# Side-chain requirements of a nanobody against a bacterial nucleotidyl transferase domain

A surface that mixes exposed hydrophobic side chains with clustered carboxylates poses a difficult chemical problem: a binder must cover the former without stripping the latter of water and leaving them unpartnered. The target here, a bacterial polymerase nucleotidyl transferase domain-containing protein, presented such a surface to a nanobody. All structures and outcomes were computational predictions, with no laboratory measurement behind them.

Target sequence: MDKEKIIKILRDNRPLLARHHVRSLSVFGSVVRGKVGPSSDIDVLVEFEPGAAVGLFEFMRLKRELSELLGMEVDLGTPDALHPALRDDILREAVHVA

Starting nanobody: QVQLQESGGGLVQAGGSLRLSCAASGSDVSIAVMTWYRQAPGKQREWVATMRPSGRTYYASSVEGRFTLSRDNAKNTVYLQMNSLKPEDTAVYYCNLALLYVHYWGQGTQVTVSS

In silico complex, binder last:
Amino acid sequence: MDKEKIIKILRDNRPLLARHHVRSLSVFGSVVRGKVGPSSDIDVLVEFEPGAAVGLFEFMRLKRELSELLGMEVDLGTPDALHPALRDDILREAVHVA
Amino acid sequence: QVQLQESGGGLVQAGGSLRLSCAASGSDVSIAVMTWYRQAPGKQREWVATMRPSGRTYYASSVEGRFTLSRDNAKNTVYLQMNSLKPEDTAVYYCNLALLYVHYWGQGTQVTVSS
């Protein structure tokens, strides 16, 4: 599955993102570089709506639902889990999906 | 309930090697962003290396090529292999586990590299 197909699937499923209070979603890493294989993880950054009380169980549910949707394991994370310097590097390569 | 315990620090000659361990309890290292930081006396905490849940690793330019981050999921532990150590690597090394918006820190392990 290539970058264009991954992005299209995610964009076609904005209602799922909205149900989880997602403000923005981006892909990075091997997806952007075109190196996605059958066993690859899909690297995804998520930002939730301000004031949304997304807990760990809902976060893990979103991760699982995205993985099922794509048929591939999703590495879901927030930008604030990363040191600012690394975050800036990743955001420079990231492709905004929604 | 998440606890992190660093170990493996010590005194080593320049050019030597050490392997640091960060053993976690209360959360799986495989679903978290695992990061090593270091702080030398009188300096700001410096980012060293990060591993994402996928196992992908990132390194600060000052350590790239010399340090290797790895993970043993069965032991719920991450490792920092530090080779070609320099006096400027002297610091307290801290392990960080980040999951969603929450960060957990260990108490640190001292690494001292003599010239």

Residues were numbered sequentially along each chain, without an antibody numbering scheme. Each step mutated the nanobody in the best design so far and was judged against that design.

## 1. P53G/Y101S

In the starting nanobody, P53 in CDR2 rested against target D75, and Y101 in CDR3 against target T78 and D80. Predicted binding was improved by the double mutation, which was carried forward. G53 only grazed D75, and S101 still met D80. Nanobody R52 gained a salt bridge to target D43 and a hydrogen bond to the D75 backbone. Glycine may have let CDR2 settle closer, but the two mutations could not be credited separately.

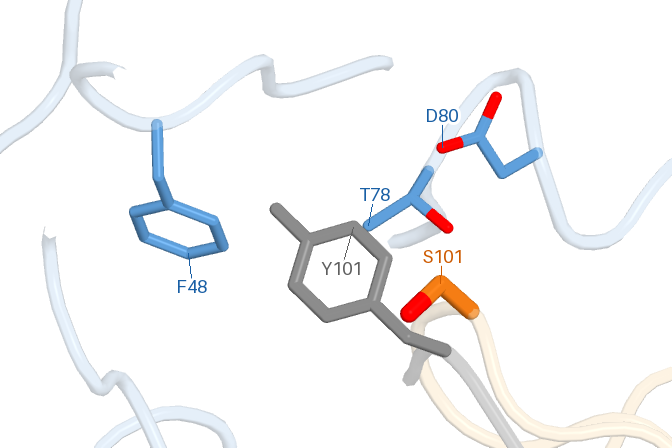
Y101S beside target F48, T78 and D80, with the old side chain gray, the new one orange and target residues blue, as in all close-ups. Here and below, any dashes link polar atoms that lie close in one sampled model; some don't hold up in repeat predictions, and the text doesn't count them.

## 2. A98I

The methyl group of A98, in CDR3, lay against target A81. With isoleucine there, the design scored far below the best so far. No reliable binding pose emerged, which suggested too little room for a branched side chain.

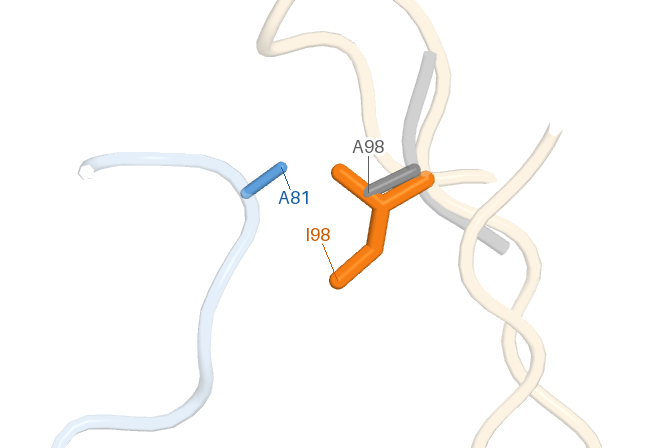
A98I with target A81.

## 3. H103Q

H103 in CDR3 hydrogen-bonded to the backbone of target D80 and leaned on A81. Glutamine reduced predicted binding. It only brushed D80, and nanobody S101 lost its contact with that residue too. The flexible amide probably could not match the imidazole ring, which offered a fixed donor and a flat packing face together.

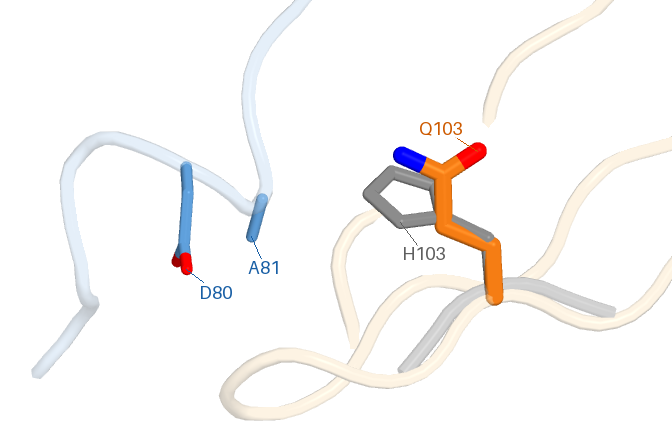
H103Q with target D80 and A81.

## 4. L100Y

L100 in CDR3 nestled against target G55 and F59, while its backbone hydrogen-bonded to T78. Predicted affinity was much lower with tyrosine. Yet the ring reached target F48, V54, F59 and T78, and a hydrogen bond formed to the V54 backbone. The G55 contact disappeared, as did that between nanobody S101 and target D80. The added contacts did not explain the result; the ring may have fitted poorly.

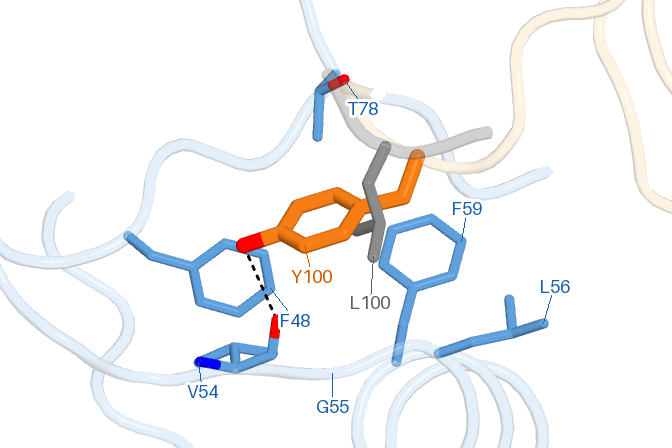
L100Y among target F48, V54, G55, F59 and T78.

## 5. L100R

Arginine next replaced the same leucine against target G55 and F59. This mutation was expected to hurt greatly. R100 kept F59 and the T78 bond and added hydrogen bonds to the backbones of target V54 and A81, but left G55. These bonds probably did not repay placing a charge in a largely nonpolar niche.

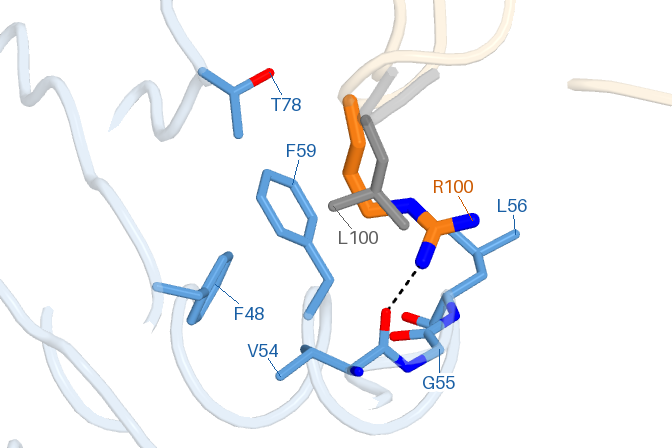
L100R among target V54, G55, F59 and T78.

## 6. H103V

Valine removed the imidazole that engaged target D80 and A81. The variant scored below the best design so far. V103 made no persistent contact with the target, and a new hydrogen bond from framework Y37 to target H83 did not compensate. Like glutamine, valine apparently failed to reproduce histidine's combination of bonding and packing.

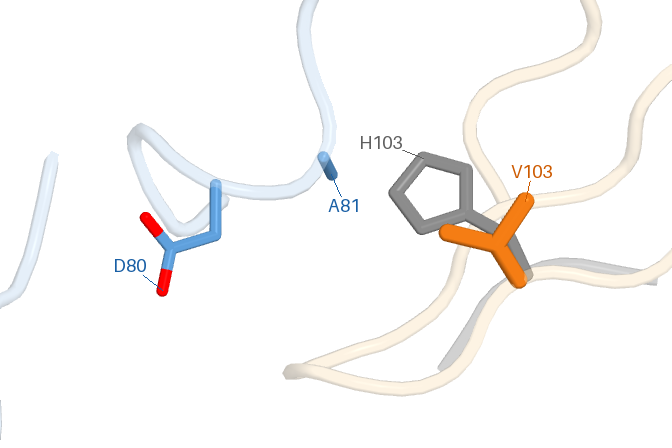
H103V with target D80 and A81.

## 7. G53S/Y58F

In CDR2, G53 made only glancing contact with target D75, while Y58 covered target L86 and I90. Together the mutations lowered predicted affinity. F58 retained both hydrophobic partners, and S53 hydrogen-bonded to D75, but nanobody S54 lost its backbone bond to that aspartate. The exchange may have been unfavorable, although this step could not assign the loss to either mutation.

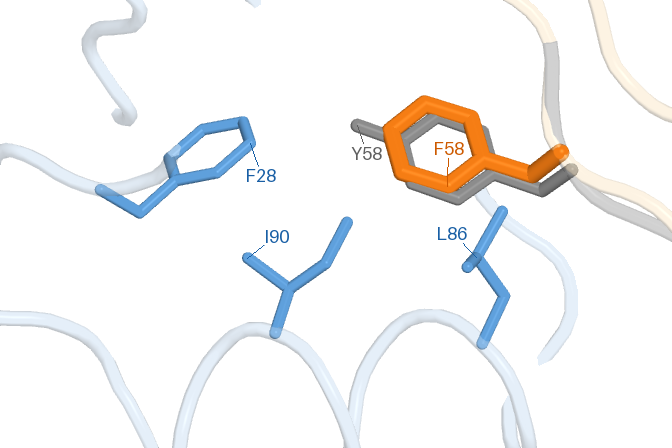
Y58F with target F28, L86 and I90.

## 8. R52S/R56F

Both CDR2 arginines formed salt bridges with target D43, and R52 also engaged target D75 and F28. Predicted binding was sharply reduced. S52 still touched F28 and hydrogen-bonded to D43, while F56 lay along target G29, S30 and R33. Removing both positive charges beside the aspartates may have been costly, as may shortening residue 52; the effects were not separable.

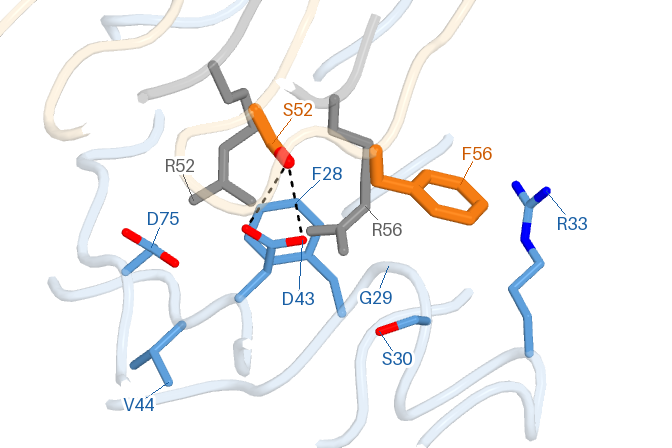
R52S/R56F near target F28, G29, S30, R33, D43 and D75.

## 9. G53S/S101Y

G53 sat at the edge of target D75, and S101 against target D80. The pair of mutations scored below the best design so far. S53 again hydrogen-bonded to D75, and the restored tyrosine spread over target F48, T78 and D80. These gains did not account for the decline. G53S was shared with step 7, which made it a suspect without isolating it.

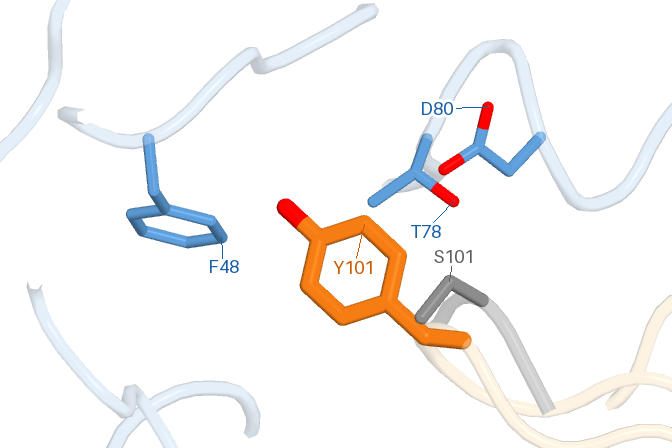
S101Y with target F48, T78 and D80.

## 10. R52Y

R52, which bridged target D43 and D75 and touched F28, was changed alone to tyrosine. Predicted affinity fell steeply. The model gave no dependable pose, so contacts could not be read; a broad, rigid ring may not have fitted where a slender chain had passed.

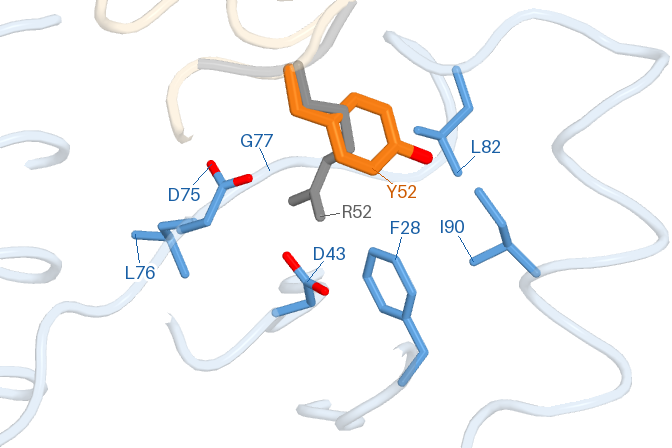
R52Y near target F28, D43, D75 and L82.

## 11. R52M

Methionine was then substituted for the same arginine, with its salt bridges to target D43 and D75. Predicted binding was improved, and R52M joined P53G/Y101S in the best design so far. M52 packed against target L82. Nanobody G53 gained a backbone hydrogen bond to D75, S54 traded a bond to D75 for one to D43, and R56 met target G29.

The salt bridges from residue 52 were therefore dispensable. Taken with the serine and tyrosine variants, this suggested that the position suited a long, flexible, unbranched chain, while neighboring polar groups could satisfy the aspartates.

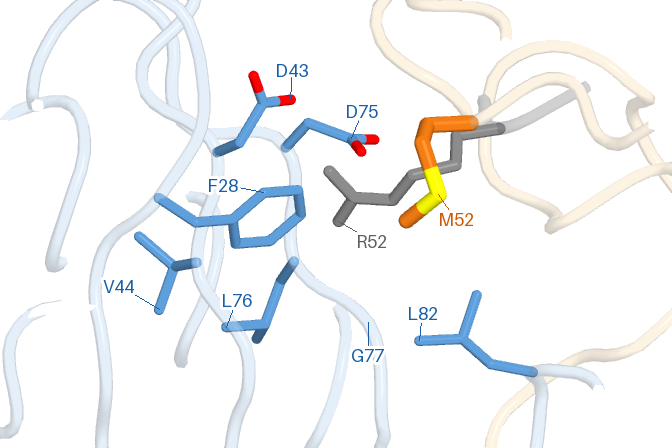
R52M near target F28, D43, D75 and L82.

## 12. G53S

G53, now bonded through its backbone to target D75, was mutated to serine alone. The design scored far below its M52 parent. Serine formed its own hydrogen bond to D75, and nanobody S54 regained one, but the backbone bond from position 53 was gone. Glycine probably allowed a loop shape that serine disfavored, consistent with steps 7 and 9.

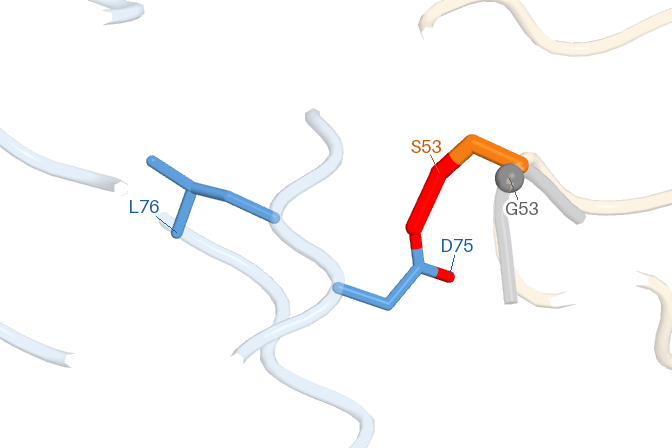
G53S with target D75 and L76.

## 13. T50I

T50 in CDR2 touched target L86. Isoleucine was expected to hurt binding substantially. I50 kept that contact, but framework W47 lost its own with L86. The larger side chain may have crowded the tryptophan, or the threonine hydroxyl may have been needed.

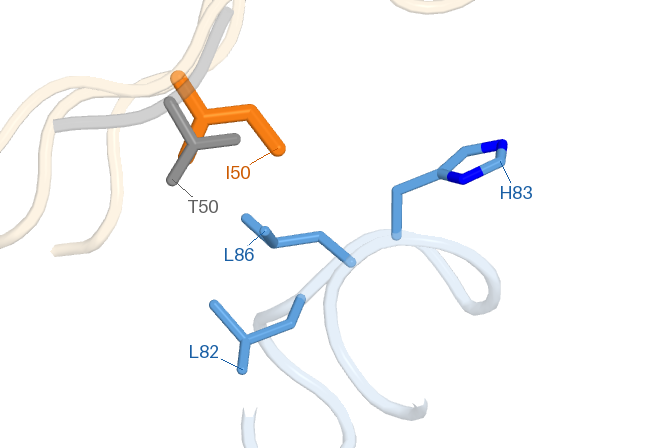
T50I with target L82, H83 and L86.

## 14. Y58F

This mutation removed only the hydroxyl of Y58, whose ring lay on target L86 and I90. Predicted affinity was lower. F58 kept both contacts, while nanobody R56 left target G29 for a salt bridge with E93, and framework Y37 parted from target H83. The hydroxyl may have helped position the nanobody, although it had no identified bond to the target.

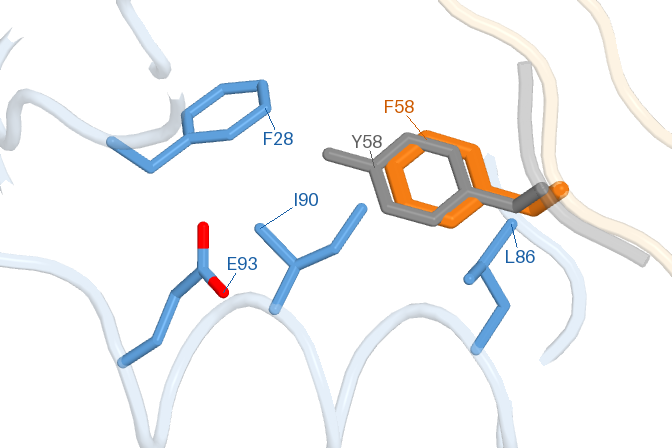
Y58F with target L86, I90 and E93.

## 15. V33A/A98I

V33 in CDR1 and A98 in CDR3 both contacted target A81; one was made smaller and the other larger. Predicted binding was greatly reduced. As with A98I alone, no credible pose was found, so any space freed at position 33 did not rescue the isoleucine.

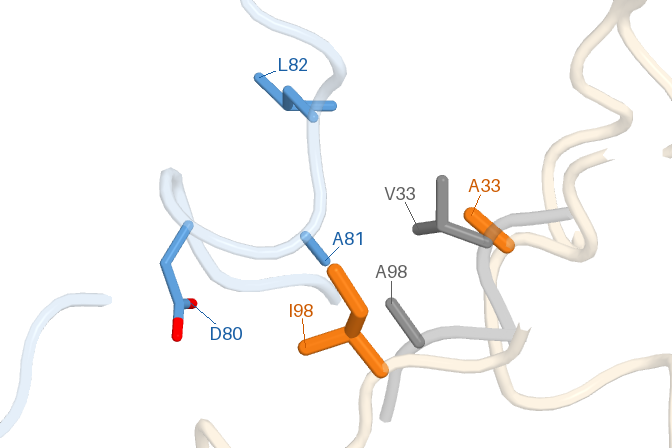
V33A/A98I with target D80, A81 and L82.

## 16. L100T

Threonine shortened the CDR3 leucine that met target G55 and F59. The variant scored far below the best design so far. T100 retained F59 and the backbone bond to target T78 but lost G55, and neighboring nanobody L99 left target L56. All three replacements at position 100 gave up G55, suggesting that leucine's size and nonpolar shape matched this niche.

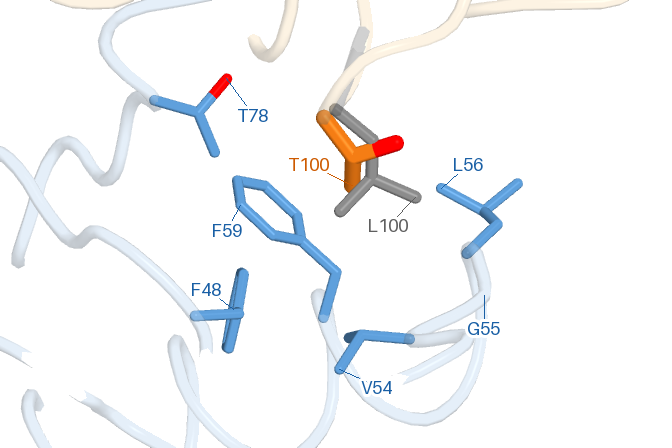
L100T among target G55, L56, F59 and T78.

## 17. T50V

Valine exchanged the hydroxyl of T50, beside target L86, for a methyl of similar size. Predicted affinity was much lower. V50 still touched L86, but three CDR2 contacts vanished: G53 with target D75, S54 with target D43 and R56 with target G29. Since valine and isoleucine both scored poorly, bulk alone was an unlikely cause. The hydroxyl probably helped organize the loop.

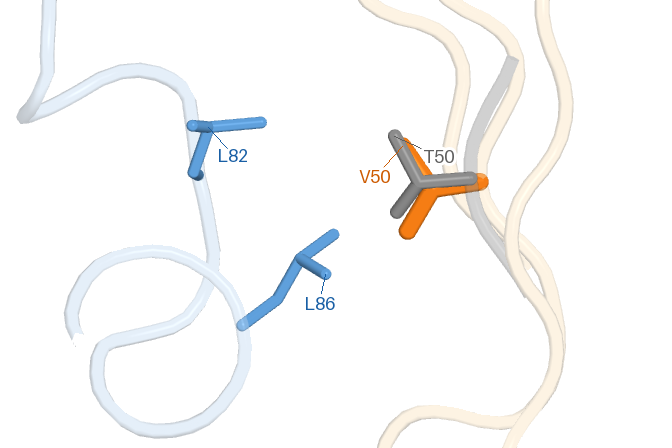
T50V with target L82 and L86.

## What the predictions favored

The best design overall came from step 11. It carried R52M/P53G/Y101S, had a confidently modelled interface, and scored far above the starting nanobody.

Final nanobody: QVQLQESGGGLVQAGGSLRLSCAASGSDVSIAVMTWYRQAPGKQREWVATMMGSGRTYYASSVEGRFTLSRDNAKNTVYLQMNSLKPEDTAVYYCNLALLSVHYWGQGTQVTVSS

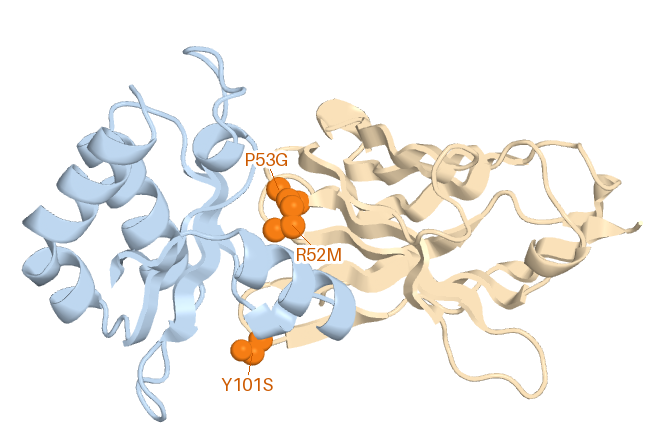
The final complex, with the target pale blue, the nanobody pale orange and side chains differing from the start as orange spheres.

At the acidic patch of target D41, D43 and D75, the predictions favored neutral hydrogen bonds from nanobody G53 and S54, beside a flexible M52 reaching target L82. Target H83, L86 and I90 were covered by nanobody Y37, W47, T50 and Y58, with the hydroxyls at positions 50 and 58 preferred over nonpolar alternatives. In CDR3, the favored residues were a small alanine at 98 against target A81, leucine at 100 against target G55 and F59, and histidine at 103 bonded to the target D80 backbone. Serine at 101 was carried along, but its own contribution was never isolated.

The predictions disfavored bulk at nanobody position 98, a ring at 52, serine at 53, and aromatic, charged or short polar residues at 100. Extra contacts repeatedly accompanied lower predicted affinity, so this site appeared to reward close fit and an undisturbed CDR2 loop more than additional bonds.